Mutating an antibody against a CheW-like protein

The target is a CheW-like domain-containing protein from Pseudomonadota.

Target sequence: MLRELITFEVEGQVFGLDIMAIREIRAWSPTTRLPRVPSYVAGVVNLRGTVLPVIDLGARLGWRETEATPRHAIIVTQQGQRKRRRKAALLPAPE

Starting antibody Fv: VH: QVQLVQSGAEVKKPGASVKVSCKASGYISTYGHIHWVRQAPGQGLEWMGEIFLLNGSTNYNEKFKSRVTMTRDTSTSTVYMELSSLRSEDTAVYYCARSLYNRGMDLWGQGTTVTVSS VL: DIQMTQSPSSLSASVGDRVTITCRASQGIDHELAWYQQKPGKAPKLLIYSASSLATGVPSRFSGSGSGTDFTFTISSLQPEDIATYYCQQSFSLPLTFGQGTKLEIK

Here is the predicted structure of the unmutated complex.
Amino acid sequence: MLRELITFEVEGQVFGLDIMAIREIRAWSPTTRLPRVPSYVAGVVNLRGTVLPVIDLGARLGWRETEATPRHAIIVTQQGQRKRRRKAALLPAPE
Amino acid sequence: QVQLVQSGAEVKKPGASVKVSCKASGYISTYGHIHWVRQAPGQGLEWMGEIFLLNGSTNYNEKFKSRVTMTRDTSTSTVYMELSSLRSEDTAVYYCARSLYNRGMDLWGQGTTVTVSS
Amino acid sequence: DIQMTQSPSSLSASVGDRVTITCRASQGIDHELAWYQQKPGKAPKLLIYSASSLATGVPSRFSGSGSGTDFTFTISSLQPEDIATYYCQQSFSLPLTFGQGTKLEIK
Repeated sequence: MLRELITFEVEGQVFGLDIMAIREIRAWSPTTRLPRVPSYVAGVVNLRGTVLPVIDLGARLGWRETEATPRHAIIVTQQGQRKRRRKAALLPAPE
Repeated sequence: QVQLVQSGAEVKKPGASVKVSCKASGYISTYGHIHWVRQAPGQGLEWMGEIFLLNGSTNYNEKFKSRVTMTRDTSTSTVYMELSSLRSEDTAVYYCARSLYNRGMDLWGQGTTVTVSS
Repeated sequence: DIQMTQSPSSLSASVGDRVTITCRASQGIDHELAWYQQKPGKAPKLLIYSASSLATGVPSRFSGSGSGTDFTFTISSLQPEDIATYYCQQSFSLPLTFGQGTKLEIK
């Protein structure tokens, strides 16, 4: 079976994400930073009644914190069928 | 300018199935969802479910989950909603509508009237 | 399921009046609320998303406010073309649910 990917670039490196894992793509909007969380946590998002931390992938990998713009999005993924395995990441808008 | 164009009116007997199409007349982002919303005569709006255009994943209102199937055909920019085991209370106008970036349903089809009668 | 209750169910107002419609959610929905206008025989039209953000091309006389459970939709100066039924809708949790509608008429 062919695997389709969405690609995006973080600090000059290209990454791929399997489209079958994506559940939602939301517009980024500024949020108040949470106290007592790692710096790579950009904020929170409510996904259909579940609050998830939004992970700045570049910062998580050790680069500087992302300066989010209207060209950034929150990408929500779910591994398998389990809703508790949802993750949210702040990424440049794919395409 | 972009329109969602739905298939024409349907008349069905109880127990039958109906499949309604919803075709985009121009570019529509695959990052959005197509929702199906129905409206019985003189009644309000009822959400039936959604399909994610990127990968075809679906979420159904539990009320319809056993009887509804939503699919997409990416080559024709068309989504379909099929409702089986029709009852008289399924008589309604069925709308498709697009949402993008969780910013509401900002583009609606013209509606498809489905009449279920003996 | 989150129930959305609109008030009033119907109202009449004169051209130029300020019109207010309220929507109450059965539980907190943050700002995940939209308002739609539906004219007879037509599909709904999005007016407001995220409680207060005006949809593209919607006149500025329309506005929305609120968060949590209590939301307000306002037409600052009613126009003849605003005769319609108005619906609120939450997107906080599935299933997505609409209010029962508010029918607005001109005196």

All structures here are computed, and every change in binding reflects how a model judges the predicted interface, not a measurement.

What happens with H:Ser57Asn, H:Ser99Arg and L:Asp30Ser? (H: and L: mark the antibody's heavy and light chains, each numbered sequentially; unprefixed residues are the target's.) Predicted binding is essentially unchanged, so the starting antibody remains the working design. Old or new, H:57 only grazes Arg23, L:30 only grazes Asn46, and H:99 makes no lasting contact. Nearby, H:Asn55 gains packing against Ile19, while L:Phe92 loses a backbone hydrogen bond to Gly49.

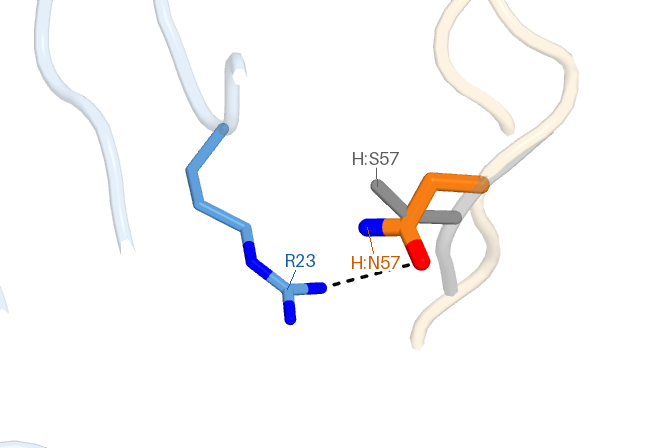
H:Ser57Asn beside Arg23, with the old side chain in gray, the new one in orange and target residues in blue. Dashes in these pictures mark polar contacts in a single prediction; a bond that most other predictions lack is treated as absent in the text.

How does a mutant with H:Tyr31Phe, H:His33Leu and H:Asn102Pro fare? It is predicted to bind far more weakly and is dropped. H:Tyr31 had packed against Ile6, Ile25 and Pro94 and hydrogen-bonded to the backbone of Pro94 and Glu95. H:His33 had brushed Arg23 and Arg48, and H:Asn102 had rested on Arg26. The mutant has no reliable pose to inspect. Losing the tyrosine hydroxyl or stiffening CDR-H3 with proline could each be costly.

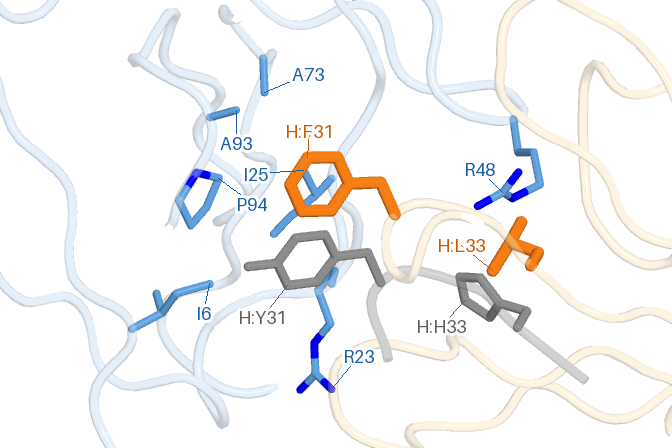
H:Tyr31Phe and H:His33Leu, with target residues including Ile6, Arg23, Ile25, Arg48 and Pro94.

What about H:Tyr101Phe alone? It is expected to make little difference, and the working design keeps tyrosine. Either ring lies against Ile25, Arg26 and Ala27, which suggests that the hydroxyl contributes little here.

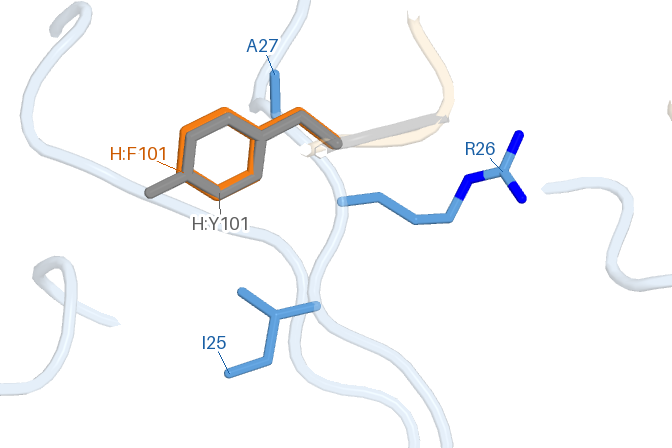
H:Tyr101Phe against Ile25, Arg26 and Ala27.

What comes of combining H:Tyr31Ser, H:Ser57Arg and L:Leu94Phe? This mutant is predicted to bind much more tightly, and it becomes the working design. H:Ser31 gives up the tyrosine's packing and hydrogen bonds, barely reaching Ile25 and Pro94. H:Arg57 reaches further than serine did, hydrogen-bonding to the Met20 backbone and packing against Arg23 despite their shared positive charge. L:Phe94 sits on Arg48 as leucine did, but a flat ring may suit arginine's flat guanidinium group better.

The surrounding contacts shift too. Arg48 loses its salt bridge to H:Glu50 and gains hydrogen bonds to the backbone of L:Ser91 and L:Phe92, and the latter lets go of its hydrogen bond to Gly49. H:Asn55 moves its packing from Met20 to Ile19. No single mutation can be credited with the gain.

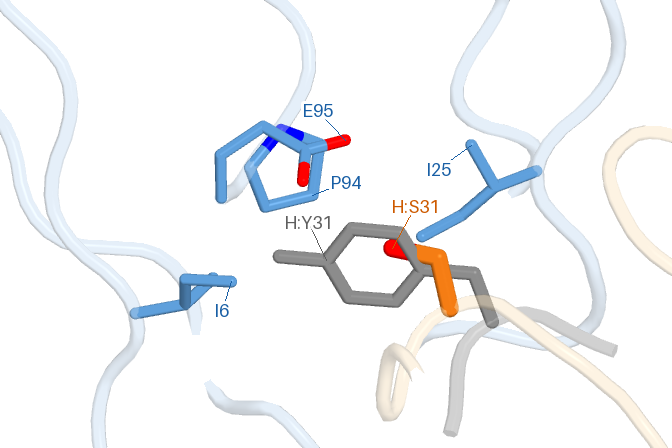
H:Tyr31Ser with Ile6, Ile25, Pro94 and Glu95.

Where do H:Ser29Val, H:Ser31Gly and H:Tyr101Trp lead? They are expected to hurt badly, and none is kept. The serines had only skimmed the target, H:Ser29 at Glu95 and H:Ser31 at Ile25 and Pro94, while H:Tyr101 had covered Ile25 through Ala27. The model cannot place the mutant with confidence. Tryptophan may be too bulky for a site that accepts tyrosine or phenylalanine, or glycine may loosen CDR-H1.

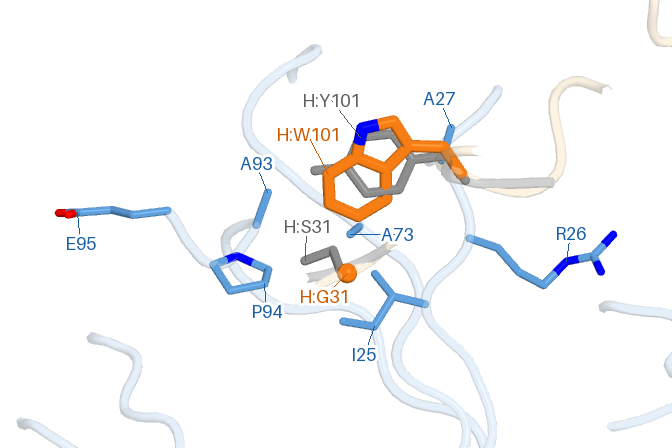
H:Tyr101Trp and H:Ser31Gly, with target residues including Ile25, Arg26, Ala27 and Pro94.

What if CDR-H2 takes H:Phe52Trp, H:Leu54Val and H:Arg57Asp? Predicted binding falls steeply, with no dependable pose, and the working design stands. H:Phe52 had lain along Ile22, Arg23, Glu24 and Ile25, and H:Leu54 against Ile19 and Ile22. A larger ring beside a shorter aliphatic side chain could spoil that fit. Aspartate complements the charge of Arg23, but lacks the reach that took H:Arg57 to the Met20 backbone.

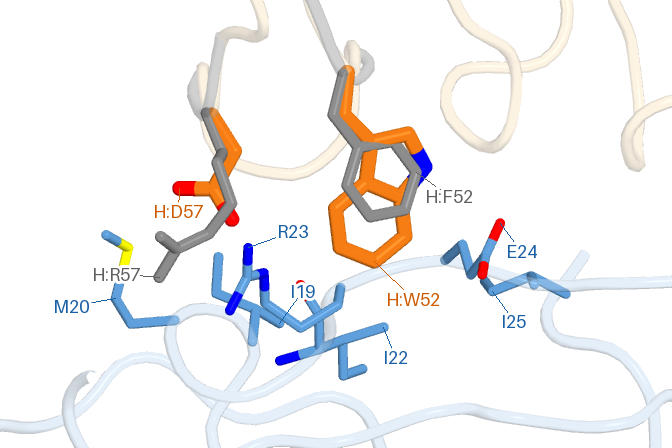
H:Phe52Trp and H:Arg57Asp overlaid on the working design's pose, near Met20 and Ile22 through Ile25.

How do H:Ser31Lys, H:Phe52Lys and H:Arg103Pro play out? Far weaker binding is predicted, so they are set aside. H:Ser31 had touched Ile25 and Pro94 only lightly, as H:Arg103 had Ala27. With no trustworthy pose, the cause is uncertain. One suspect is the lysine at H:52, which swaps a broadly packed ring for a positive charge near Arg23 and the greasy Ile22 and Ile25.

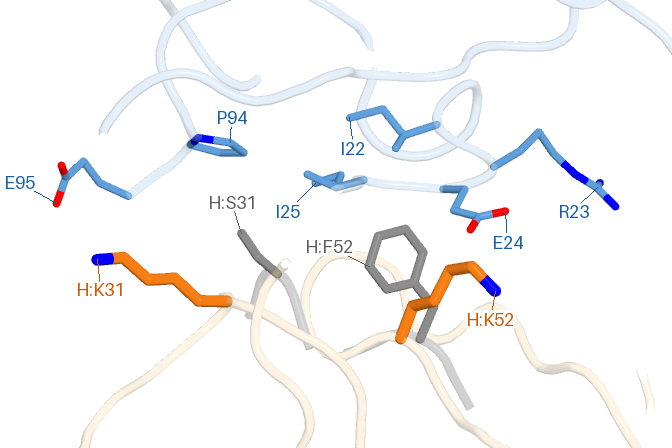
H:Phe52Lys and H:Ser31Lys with Ile22 through Ile25, Pro94 and Glu95.

What is the effect of H:Ser29Thr, H:Leu54Ile and L:Ser93Asn? The set is expected to help, and all of it passes into the working design. H:Thr29 hydrogen-bonds to the Pro94 backbone, where serine had merely brushed Glu95. H:Ile54 keeps the contact with Ile19 and trades Ile22 for Pro94. L:Asn93 packs against Arg48, which serine scarcely reached.

In addition, H:Ser31 now bonds to the Pro94 backbone and H:Tyr101 meets Ala93, although L:Ser91 loses its bond to Arg48 and L:Phe92 its packing on Gly49. A firmer hold on the target's C-terminal end plausibly explains the gain.

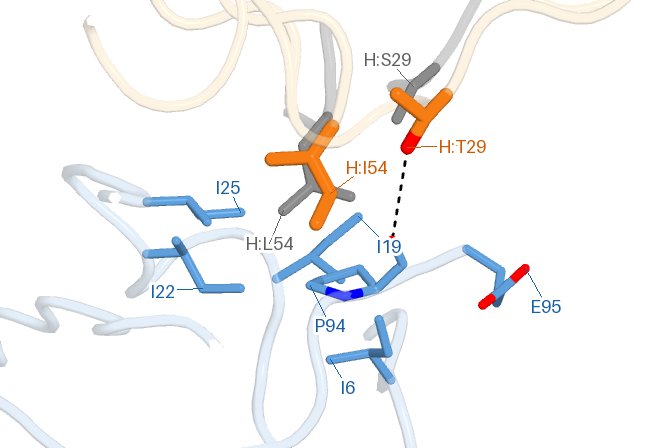
H:Leu54Ile and H:Ser29Thr, with target residues including Ile19, Ile22, Pro94 and Glu95.

What do H:Ile54Val, H:Arg57Glu and L:Glu32Tyr do? The mutant is predicted to bind much more weakly, has no convincing pose, and is discarded. Valine shortens the side chain that had met Ile19 and Pro94, and tyrosine cannot replace the salt bridge from L:Glu32 to Arg26. Glutamate at H:57 removes the like-charge pairing with Arg23, yet once again an acid there does not rescue the mutant.

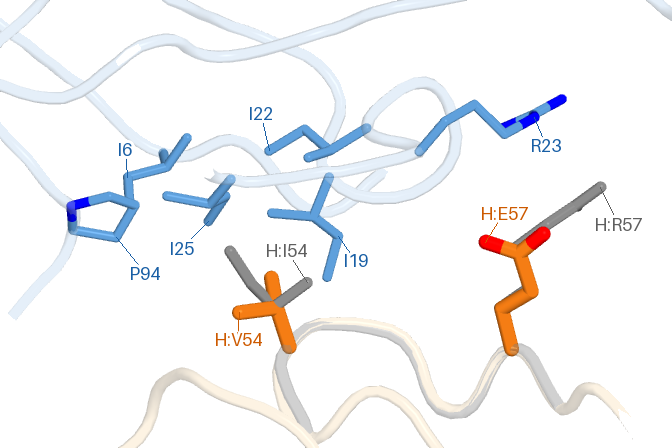
H:Arg57Glu and H:Ile54Val overlaid on the working design's pose, near Ile19, Ile22, Arg23 and Pro94.

And H:Asn55Ser with L:Phe92Tyr and L:Phe94Leu? A large loss of binding is predicted, and the working design is unchanged. H:Asn55 had hydrogen-bonded to the backbone of Ile19 and Ile22 and packed on Ile19 and Met20, while both phenylalanines had pressed against Arg48. No reliable pose emerges, but serine may be too short to bridge those backbone groups. Leucine at L:94 gave a workable interface in the starting antibody, so it is unlikely to be the whole explanation.

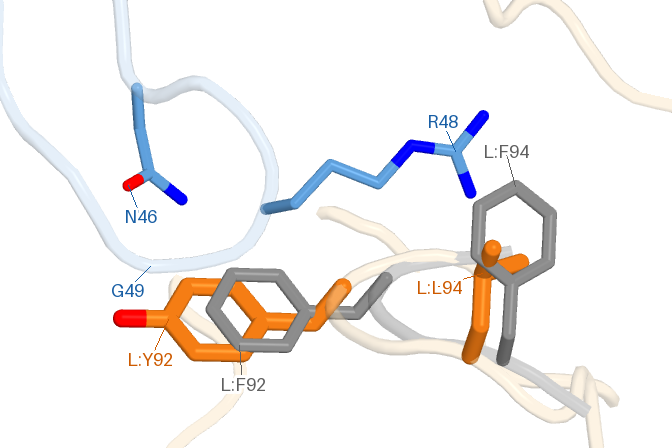
L:Phe92Tyr and L:Phe94Leu with Asn46, Arg48 and Gly49.

How does the interface respond to H:Ser31Thr, H:Arg57Tyr and H:Asn102Gln? These are expected to hurt, and they are not adopted. H:Thr31 packs on Ile25 and Pro94 but lacks serine's hydrogen bond to the Pro94 backbone. H:Tyr57 still packs on Arg23, now without repulsion, and H:Gln102 rests on Arg26, which asparagine only grazed. The added packing may not repay the lost hydrogen bond.

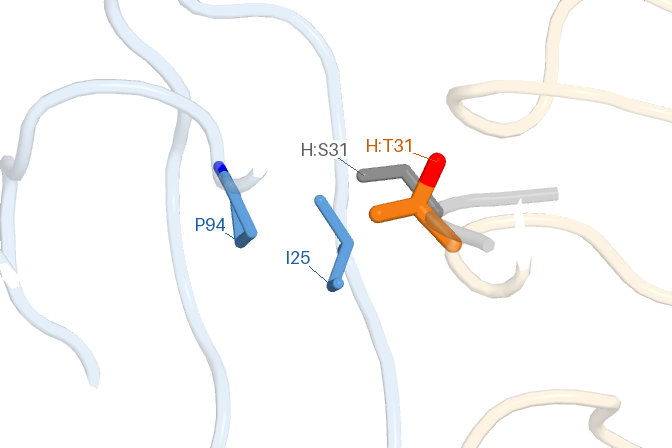
H:Ser31Thr beside Ile25 and Pro94.

What follows from H:Phe52Asn, H:Asn102Lys and L:Ser91Thr? The prediction is for much weaker binding, without a credible pose, so none is carried forward. Asparagine cannot cover Ile22 through Ile25 as the phenylalanine ring did. Lysine brings a positive charge to a position that had brushed Ile25 and Arg26, and might be repelled by the arginine. L:Ser91 had no lasting contact to lose.

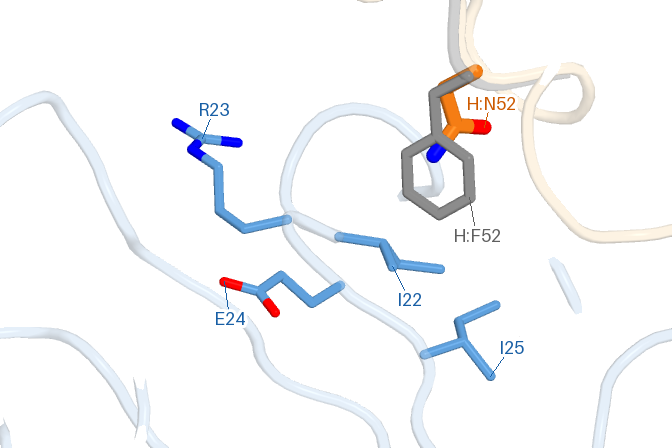
H:Phe52Asn overlaid on the working design's pose, beside Ile22, Arg23, Glu24 and Ile25.

What about H:Ile54Arg, L:Glu32Tyr and L:Phe92Asp? Together they are expected to hurt severely, and they are left behind. The model finds no pose it trusts, but each removes something identifiable: hydrophobic packing on Ile19 and Pro94, the salt bridge to Arg26, and a ring against Arg48, respectively. Any attraction between the new aspartate and Arg48 apparently falls short of compensating.

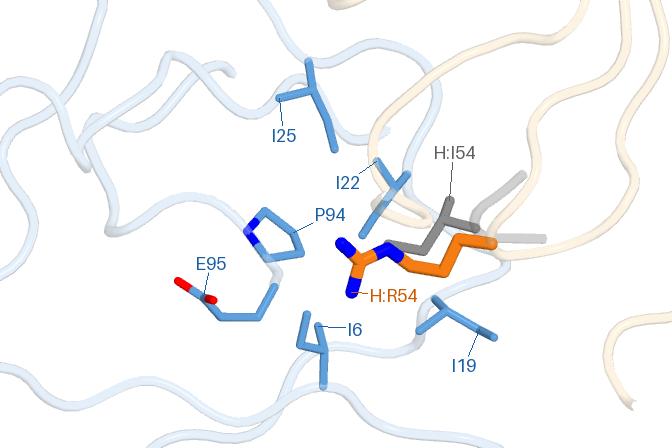
H:Ile54Arg overlaid on the working design's pose, with target residues including Ile19, Ile22 and Pro94.

How does a mutant carrying H:Thr30Ser, H:Ser31Glu and H:Arg57His compare? It is predicted to bind far more weakly, so the working design stays. H:Ser30 gains a hydrogen bond to Glu95, and H:His57 keeps the packing on Arg23. H:Glu31 packs on Ile25, Pro94 and Glu95 and bonds to the Glu95 backbone, but it loses serine's bond to Pro94 and sets one acid beside another. L:Phe92 regains Gly49, while H:Ile54 slips off Pro94 and H:Tyr101 off Ala93. Repulsion and crowding may be displacing the target's tail.

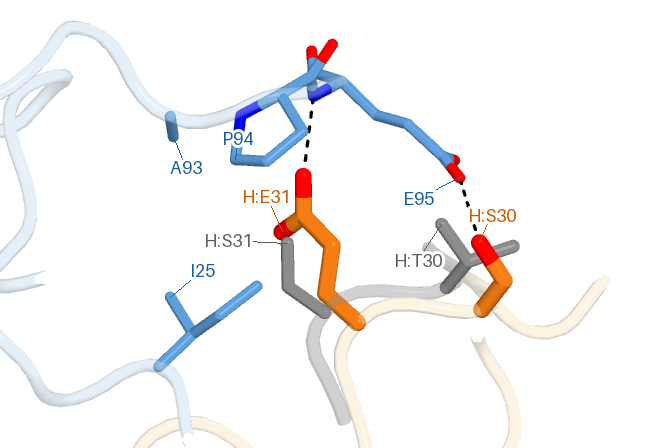
H:Ser31Glu and H:Thr30Ser with Ile25, Ala93, Pro94 and Glu95.

What does H:Thr30Arg do by itself? Tighter binding is predicted, and the mutation joins the working design. Threonine had barely reached Glu95, whereas the long, positive arginine forms a salt bridge with Glu4 and a hydrogen bond to the Glu95 backbone. As the only mutation, it can take the credit, probably because it complements this acidic corner.

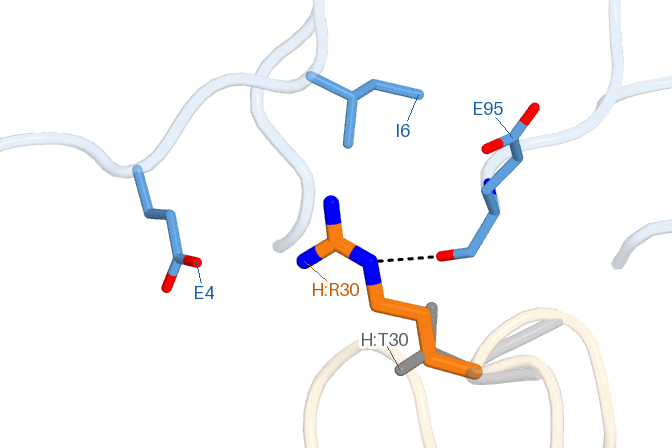
H:Thr30Arg with Glu4, Ile6 and Glu95.

That mutant is the best overall, with a confidently modelled interface and much tighter predicted binding than the starting antibody. It carries H:Ser29Thr, H:Thr30Arg, H:Tyr31Ser, H:Leu54Ile, H:Ser57Arg, L:Ser93Asn and L:Leu94Phe.

Final design: VH: QVQLVQSGAEVKKPGASVKVSCKASGYITRSGHIHWVRQAPGQGLEWMGEIFLINGRTNYNEKFKSRVTMTRDTSTSTVYMELSSLRSEDTAVYYCARSLYNRGMDLWGQGTTVTVSS VL: DIQMTQSPSSLSASVGDRVTITCRASQGIDHELAWYQQKPGKAPKLLIYSASSLATGVPSRFSGSGSGTDFTFTISSLQPEDIATYYCQQSFNFPLTFGQGTKLEIK

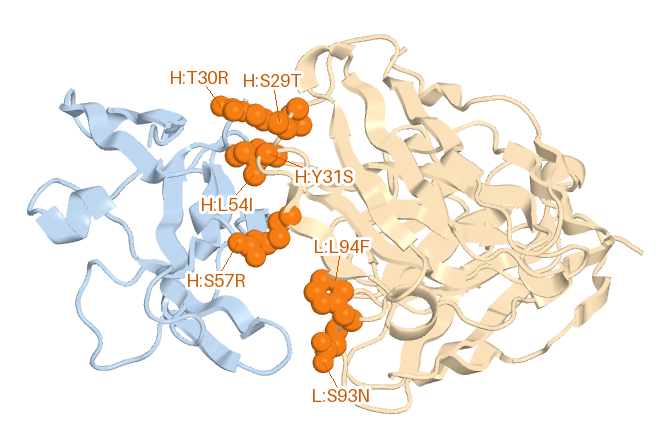
The final complex, with the target in pale blue, the antibody in pale orange and side chains that differ from the start as orange spheres.

So what does this target want? At its C-terminal end, the predictions favor small hydroxyl side chains at H:29 and H:31 that bond to the Pro94 backbone, and arginine at H:30 to reach Glu4. Along Ile19 through Ala27, they favor phenylalanine at H:52, isoleucine or leucine at H:54, asparagine at H:55 for backbone hydrogen bonds, and tyrosine or phenylalanine at H:101. The best designs also have arginine at H:57, despite neighboring Arg23. On the light chain, the predictions favor glutamate at L:32 to pair with Arg26, and phenylalanines at L:92 and L:94, with asparagine between them, to surround Arg48.

They disfavor mutants that replace H:Phe52, shorten or charge H:54, remove L:Glu32, put an acid at H:31 or H:57, or introduce proline into CDR-H3. Those changes always came with others, so they are weaker lessons than the isolated gain from H:Arg30 or the tolerance for phenylalanine at H:101.